# An antibody Fv against a Chloroflexota MPN domain

The starting design is an antibody Fv set across a Chloroflexota MPN domain-containing protein, with its light chain on a helix and its heavy chain reaching over the neighboring loops.

Target: MLKISKQVGDRLISHALEESPNECCGLLLGQAGNDYPEITEIREITNIVNSPTRYQMDPQEYVNAWQESERRSLDVIACYHSHTRGANRFSETDRRLALENGWIDFPFVLVVLHDKVNPKILAFNVDSSGKVEEITVELI

Starting design: VH: EVQLQQSGAELVRPGASVKLSCTASGFDISKRFMHWVKQRPEQGLEWIGRILPAAGLLRYAPKFQDKATITADTSSNTAYLQLSSLTSEDTAVYYCTRMPQNPKPKEDYWGQGTTLTVSS VL: DIQMTQTTSSLSASLGDRVTISCRASQDILLELNWYQQKPDGTVKLLIYYALFLYSGVPSRFSGSGSGTDYSLTISNLEQEDIATYFCQQFESPPWTFGGGTKVEIK

The two are predicted to dock like this:
Amino acid sequence: MLKISKQVGDRLISHALEESPNECCGLLLGQAGNDYPEITEIREITNIVNSPTRYQMDPQEYVNAWQESERRSLDVIACYHSHTRGANRFSETDRRLALENGWIDFPFVLVVLHDKVNPKILAFNVDSSGKVEEITVELI
Amino acid sequence: EVQLQQSGAELVRPGASVKLSCTASGFDISKRFMHWVKQRPEQGLEWIGRILPAAGLLRYAPKFQDKATITADTSSNTAYLQLSSLTSEDTAVYYCTRMPQNPKPKEDYWGQGTTLTVSS
Amino acid sequence: DIQMTQTTSSLSASLGDRVTISCRASQDILLELNWYQQKPDGTVKLLIYYALFLYSGVPSRFSGSGSGTDYSLTISNLEQEDIATYFCQQFESPPWTFGGGTKVEIK
């Protein structure tokens, strides 16, 4: 289970809608906690590819977000991106890139805009064998 | 405590093959990329390739694609580098390493190195 | 393949000096660069990852900087234990490549 504050959930959806038809991306910060991770902050990061089917976080903004998290003793809990035209799921491309880039056993939050009237926030994990498992998201 | 323990020095003849080993303790090699690096005295460091054992995901530098074979045995927590058709150019120190990995590197470890001498 | 160039192969400095080691990539590597220290006995350790982050347990006198194609490692106060060869290494695109190394010696 991944707990996301209502404020961050609203901002995730807004960011995805603002960047549509291009994919958006960024990092989610909070507390790893004893029971379940709790996301309380969002760091929107520029997608330097400007594509409706791919994303790549701006490297300076990415490094800056990590440095801020260390300075403030926050955990980087997840990364996120949006799907504006594609599947309602973590794609095979998403899975392959996660493995190749070493994003293993680290949550991905996916904002799905297949239906812009009813956007969805989903979460997934890729384990070291390449298996994708959905993580339950709870908006709090 | 994390350690990478490499097999001992090898003296082999040209044309032979050799299999170098790297045994990990303190972590499960199946869950991380394991890398091999070659160092010749005047040539610096060369990345040979890597394996993610649990996924069977392999990548080689083009220079080593026909020279090296990287495998792992997760039951013994050991990575292997096999070098074939040895020549004097293969005389080097070979390192196994767990290099930094996204999202934030938490662990970087290098084995002590294995000296391979190819001599007629 | 991305070529990594360290134009200075060796340098000598006095204890307490500020030492800067340069590394240049043949193309933009997006901060995906590590700095390694190899001691004379062959021991290799990570100092800086992602061009800028100090690795756990590394003394604060080490720092990384740069962007794009140009990167640097700085030792703010050279100590005897810093006698080593320093390598940059890119991880933006396979094959991952190393610079030729810069050997630091004490005068």
């Amino acid at each position: 289970m991944l707990k996301i504050s209502k404020q961050v959930g609203d901002r995730l959806i807004s960011h995805a809608l603002e960047e549509s038809p291009n994919e958006c991306c960024g990092l989610l910060l909070g507390q790893a906690g004893n029971d379940y991770p709790e996301i309380t902050e969002i760091r929107e990061i520029t997608n330097i590819v400007n594509s409706p089917t791919r994303y790549q976080m701006d490297p300076q903004e990415y490094v800056n977000a990590w440095q801020e998290s260390e300075r403030r003793s926050l955990d980087v809990i997840a990364c996120y991106h949006s799907h504006t035209r594609g599947a309602n799921r973590f794609s095979e491309t998403d899975r392959r890139l996660a493995l190749e880039n070493g994003w293993i056993d680290f949550p991905f939050v996916l904002v799905v805009l297949h239906d812009k009237v009813n956007p969805k926030i989903l979460a997934f994990n890729v384990d070291s064998s390449g298996k994708v498992e959905e993580i339950t998201v709870e908006l709090i | 405590e994390v350690q990478l323990q490499q097999s001992g020095a090898e003296l082999v003849r040209p044309g032979a093959s050799v299999k170098l080993s790297c045994t990990a303790s303190g972590f499960d090699i199946s869950k991380r990329f394991m890398h091999w690096v070659k160092q010749r005295p005047e040539q610096g460091l060369e990345w040979i390739g890597r394996i993610l054992p649990a996924a069977g995901l392999l990548r080689y530098a083009p220079k080593f694609q026909d020279k090296a074979t990287i495998t792992a045995d997760t039951s013994s927590n050991t990575a292997y580098l096999q070098l074939s058709s040895l020549t004097s150019e293969d005389t080097a120190v070979y390192y196994c390493t767990r290099m930094p990995q996204n999202p934030k590197p938490k662990e970087d470890y290098w084995g002590q190195g294995t000296t391979l001498t190819v001599s007629s | 393949d991305i070529q990594m160039t360290q134009t200075t192969s060796s340098l000598s400095a006095s204890l307490g000096d500020r030492v800067t080691i340069s590394c240049r990539a043949s193309q933009d590597i997006l901060l995906e660069l590590n700095w390694y220290q190899q001691k004379p006995d062959g021991t290799v350790k990570l100092l800086i990852y992602y061009a800028l982050f100090l690795y756990s347990g590394v003394p604060s006198r080490f720092s990384g900087s740069g962007s794009g194609t140009d990167y640097s490692l700085t030792i703010s106060n050279l100590e005897q234990e810093d006698i080593a060869t320093y390598f940059c290494q890119q991880f933006e695109s396979p094959p991952w490549t190393f610079g030729g190394g810069t050997k630091v010696e004490i005068k």

Numbering is sequential along each chain. All structures and binding changes here come from a computational model, not from measurement.

The light chain covers the target helix from Pro59 to Gln67. Heavy-chain CDR-H3 lies against target Tyr62, Trp66 and Trp103, while CDR-H1 and CDR-H2 meet target Leu99, Ile104, Ser128 and Ser129. Each design is compared with its parent, the best design so far.

## The serine loop and the start of the helix

Heavy-chain A55L, in CDR-H2, is predicted to destabilize the complex severely. Ala55 makes a backbone hydrogen bond with target Ser128 and rests on Ser129. Leucine reaches target Leu99 and Gly130 but gives up that bond, while heavy-chain Ala54 loses target Ser129 and heavy-chain Leu57 loses target Leu99. The extra bulk probably displaces its neighbors.

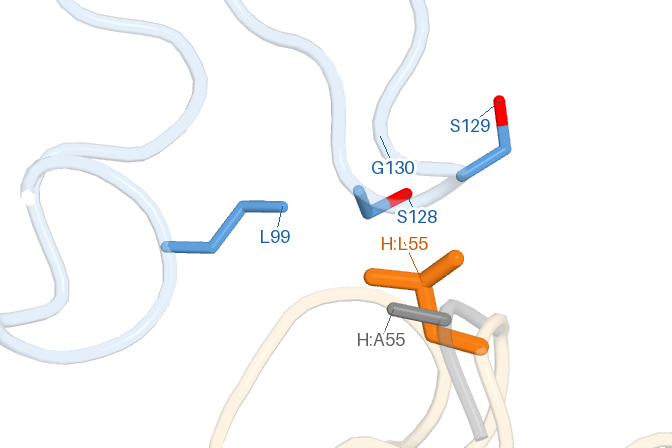
Heavy-chain A55L near target Leu99, Ser128, Ser129 and Gly130, with the old side chain gray, the new one orange and the target blue. Dashes in these pictures mark polar contacts in a single prediction; the text follows the consensus of the predictions, so the two can differ.

Light-chain L31M, in CDR-L1, outperforms the parent in silico and is carried forward. Leucine touches target Pro59, Gln60 and Val63; methionine keeps Pro59 and Gln60 only. The contacts don't explain the gain, though an unbranched, flexible side chain may settle more easily against the helix.

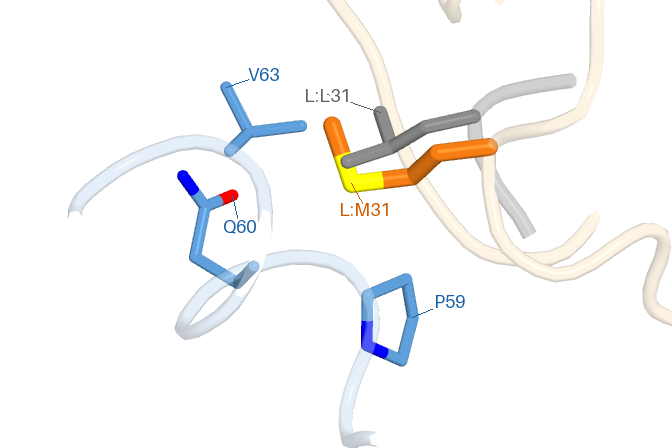
Light-chain L31M beside target Pro59, Gln60 and Val63.

Combining heavy-chain F33Y, A55L and L57S with light-chain L30R leaves predicted stability about the same, so the parent stays. In the heavy chain, Tyr33 trades packing on target Leu99 for a hydrogen bond to its backbone, Ser57 lets go of Leu99, and Leu55 reaches it, again without the Ser128 bond. Light-chain residue 30 shifts from target Ile48 and Pro59 to Gln56. Serine may make room for Leu55, but no design isolates that.

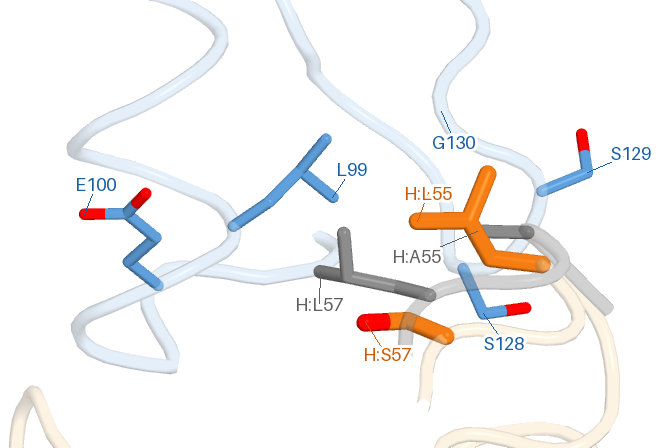
Heavy-chain A55L and L57S near target Leu99, Ser128 and Ser129.

## Polar contacts along the helix

With heavy-chain K104Y, in CDR-H3, the design underperforms in silico. Lysine lays its aliphatic stem on target Trp66 and pairs its charge with Glu70. Tyrosine cannot form that salt bridge and only grazes Trp66, which likely explains the loss. Heavy-chain Gln101 also leaves target Gly102.

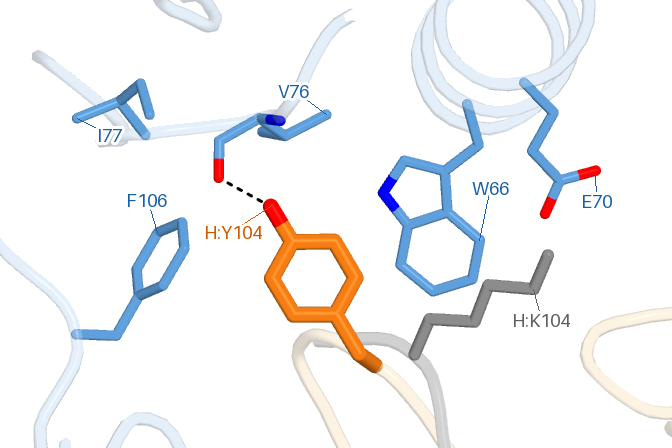
Heavy-chain K104Y beside target Trp66 and Glu70.

Light-chain M31D is predicted to destabilize the complex. Aspartate replaces methionine's packing on target Pro59 and Gln60 with a hydrogen bond to Gln60. CDR-H3 gains contacts, including a salt bridge from heavy-chain Lys106 to target Glu70, while heavy-chain Ala54 loses target Ser129. Nonpolar cover for the proline seems worth more than the new polar bonds.

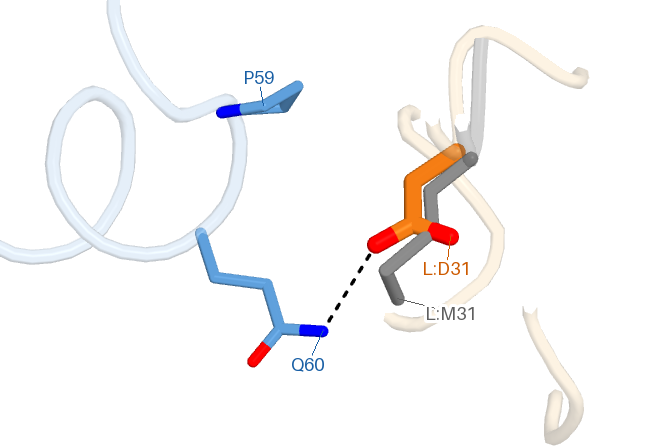
Light-chain M31D near target Pro59 and Gln60, with the old binder laid onto the new pose.

## Around target Leu99 and Val63

Heavy-chain F33V, L52I and R59G, together with light-chain L30D, underperform the parent by a wide margin in silico. In the parent, heavy-chain Phe33 rests on target Leu99, heavy-chain Leu52 and Arg59 make glancing contacts nearby, and light-chain Leu30 covers target Ile48 and Pro59. Lost nonpolar surface is a plausible cause, but the model cannot place this design reliably, so its contacts are unknown.

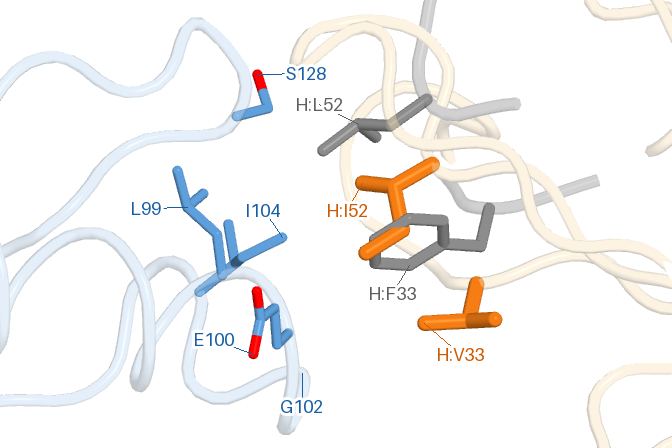
Heavy-chain L52I and F33V near target Leu99, Ile104 and Ser128.

Light-chain L52I, in CDR-L2, is predicted to stabilize the complex and becomes the parent. Both isomers lie against target Val63, so the contacts offer no explanation. Isoleucine's branch, closer to the backbone, may simply fit the valine better.

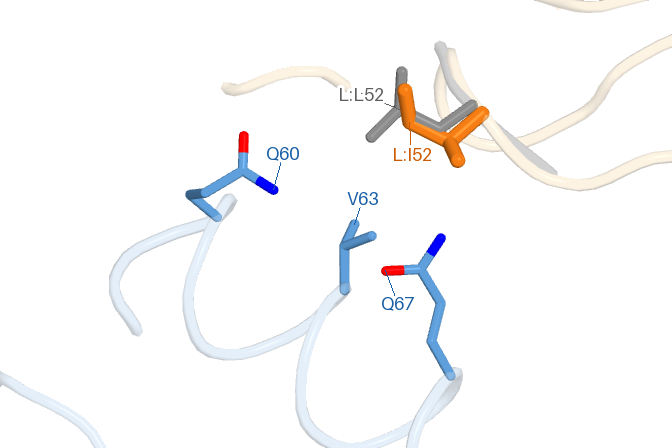
Light-chain L52I beside target Gln60, Val63 and Gln67.

Heavy-chain F33W, in CDR-H1, performs on a par with the parent in silico and is not kept. Phenylalanine by now only brushes target Leu99, Gly102 and Ile104. Tryptophan, whose ring carries an NH donor, both packs against Leu99 and hydrogen-bonds to its backbone, and heavy-chain Leu52 settles onto target Ile104. Heavy-chain Pro103 loses its backbone bond to target Tyr62, perhaps cancelling the gain.

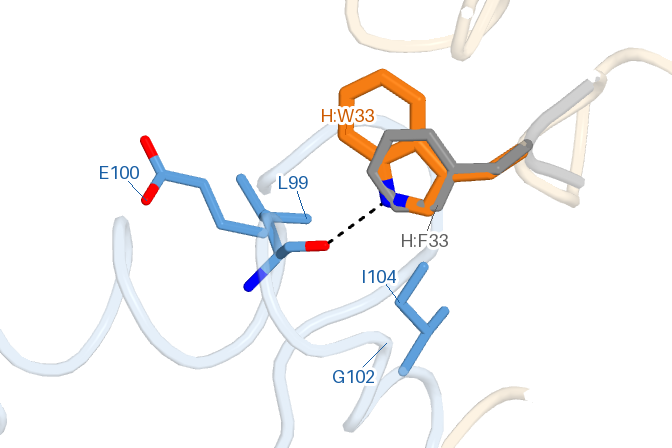
Heavy-chain F33W near target Leu99, Gly102 and Ile104.

Heavy-chain R50A with light-chain L30Y, Y50L and F53L is predicted to destabilize the complex greatly. Alanine cannot replace the hydrogen bond from heavy-chain Arg50 to the target Glu100 backbone, and the bond between heavy-chain Pro103 and target Tyr62 goes too. In the light chain, Tyr30 covers target Ile48 and Pro59, both new leucines stay on Val63, and Tyr49 gains a bond to target Glu70. The lost backbone bonds are suspects, though the mutations cannot be separated.

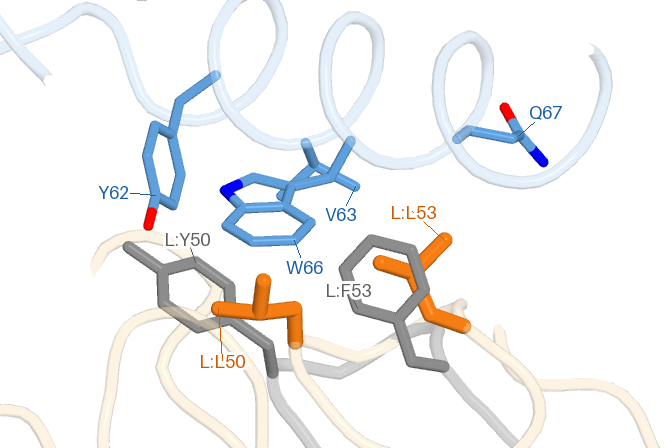
Light-chain F53L and Y50L against target Tyr62, Val63, Trp66 and Gln67.

## CDR-H2 and its neighbors

A design carrying heavy-chain R50Y, L52F and L57F plus light-chain I52G heavily underperforms in silico. It removes the arginine that bonds to target Glu100, adds aromatic bulk near target Leu99, and strips away a side chain covering target Val63. Crowding or lost contacts could be responsible, but no trustworthy pose emerges to tell them apart.

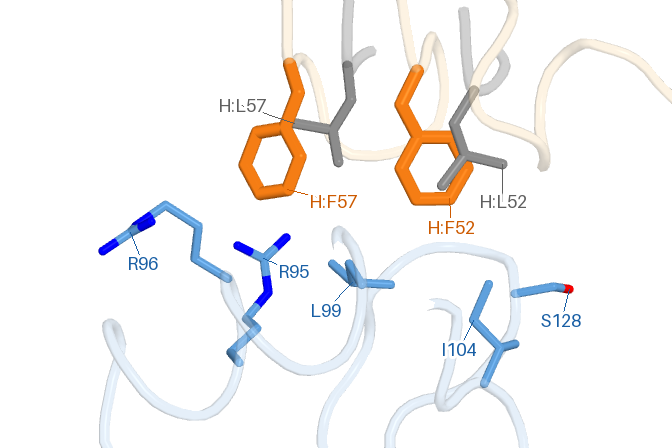
Heavy-chain L52F and L57F near target Leu99, Ile104 and Ser128.

For heavy-chain A55F, the model predicts strong destabilization. The ring reaches target Arg95, Leu99 and Gly130 and keeps Ser129, but alanine's backbone bond with Ser128 disappears, as does that between heavy-chain Pro103 and target Tyr62. As with the lone leucine mutation, bulk here appears to disturb the surrounding fit.

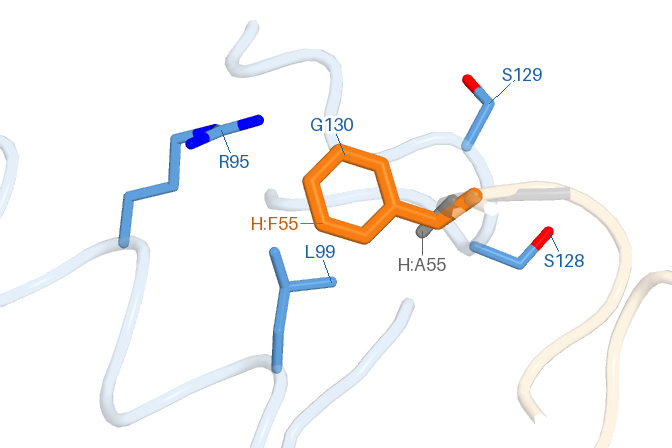
Heavy-chain A55F among target Arg95, Leu99, Ser128, Ser129 and Gly130.

Heavy-chain F33W and A54V, joined by light-chain L30I and Y49V, are predicted to destabilize the complex sharply. Heavy-chain Trp33 again bonds to target Leu99, and Val54 keeps alanine's contacts with target Ser128 and Ser129. Light-chain Ile30 largely withdraws, and framework position 49 has no steady contact before or after. Heavy-chain Asn102 gains hydrogen bonds, but Lys104 loses its salt bridge to target Glu70. Since F33W alone is neutral, the other mutations or their combination probably carry the cost.

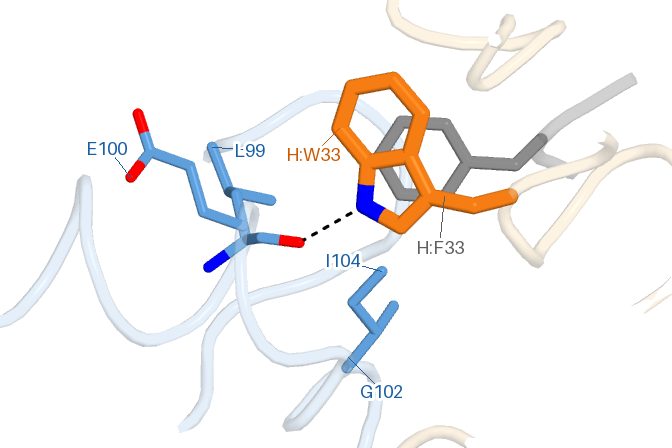
Heavy-chain F33W near target Leu99, Glu100, Gly102 and Ile104.

## CDR-H3 and the flanking loops

Heavy-chain L52K, A55G and P103A with light-chain L30I underperform drastically in silico. The parent's heavy-chain Pro103 nestles against target Trp66, Trp103 and Phe106 while its backbone bonds to Tyr62. Alanine offers less surface and rigidity, Gly55 may loosen CDR-H2, and Lys52 puts charge near target Leu99 and Ile104. The pose is too uncertain to single out any mutation.

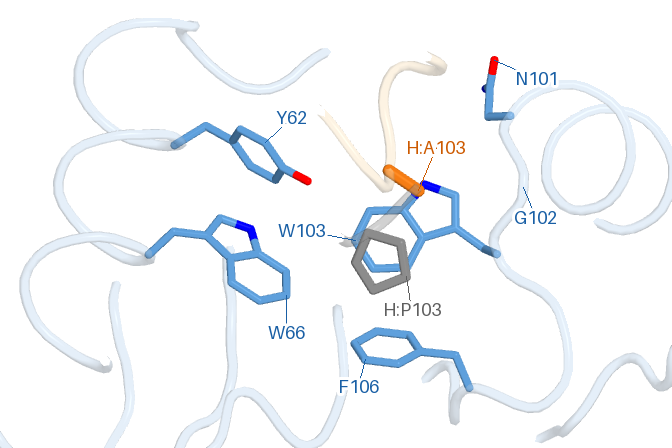
Heavy-chain P103A near target Tyr62, Trp66, Trp103 and Phe106.

Heavy-chain F33W, L57F and N102G with light-chain F53L outperform the parent in silico and are all kept. Heavy-chain Trp33 and Phe57 both pack against target Leu99, with Trp33 also bonding to its backbone. Heavy-chain Gly102 gives up asparagine's contact with target Trp103 but bonds to target Asn101 through its own backbone. Light-chain Leu53 adds target Gln67 to Val63 and Trp66. Meanwhile, heavy-chain Arg32 gains packing on target Ile104 and a salt bridge to Asp105. The credit belongs to the set.

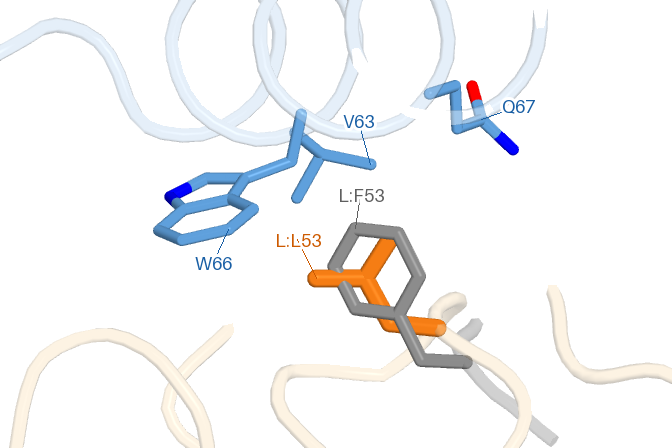
Light-chain F53L against target Val63, Trp66 and Gln67.

Heavy-chain A55S leaves predicted stability essentially unchanged and is not adopted. In this parent, Ala55 rests on target Ser129 without the earlier Ser128 bond, and serine does likewise. Its small hydroxyl seems tolerated but finds no partner.

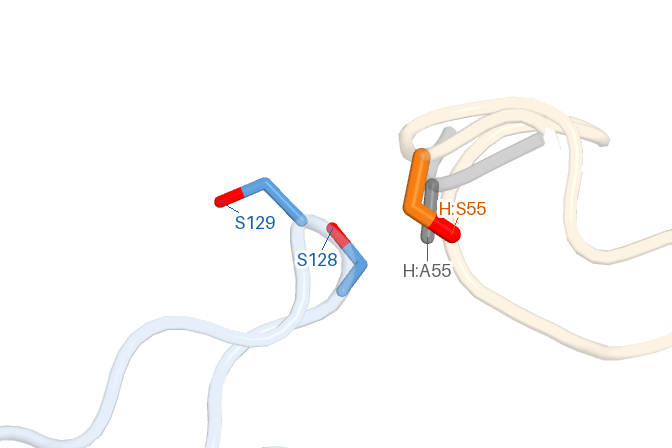
Heavy-chain A55S beside target Ser128 and Ser129.

## What the target wants

The best design carries heavy-chain F33W, L57F and N102G with light-chain L31M, L52I and F53L. It far outperforms the start in silico, with a confidently predicted interface.

Final design: VH: EVQLQQSGAELVRPGASVKLSCTASGFDISKRWMHWVKQRPEQGLEWIGRILPAAGFLRYAPKFQDKATITADTSSNTAYLQLSSLTSEDTAVYYCTRMPQGPKPKEDYWGQGTTLTVSS VL: DIQMTQTTSSLSASLGDRVTISCRASQDILMELNWYQQKPDGTVKLLIYYAILLYSGVPSRFSGSGSGTDYSLTISNLEQEDIATYFCQQFESPPWTFGGGTKVEIK

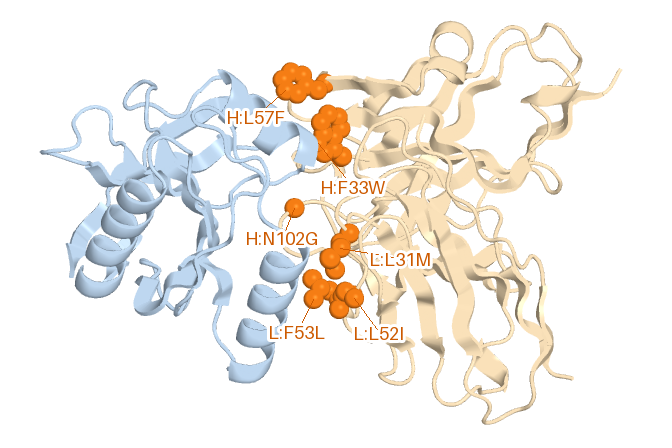
The final complex, with the target pale blue, the binder pale orange and side chains that differ from the start as orange spheres.

The predictions favor nonpolar cover along the target helix: methionine at light-chain 31 over Pro59, and isoleucine at light-chain 52 on Val63, flanked by light-chain Tyr50 and Leu53. They favor lysine at heavy-chain 104, spanning target Trp66 and Glu70. Heavy-chain Pro103 in the target's aromatic cluster and Arg50 on the Glu100 backbone look worth keeping, although neither is changed alone. Aromatics at heavy-chain 33 and 57 suit target Leu99 as part of a combination.

The predictions disfavor aspartate at light-chain 31, tyrosine at heavy-chain 104, and bulk at heavy-chain 55 without accompanying changes. Beside the target's serine loop, alanine or serine is enough.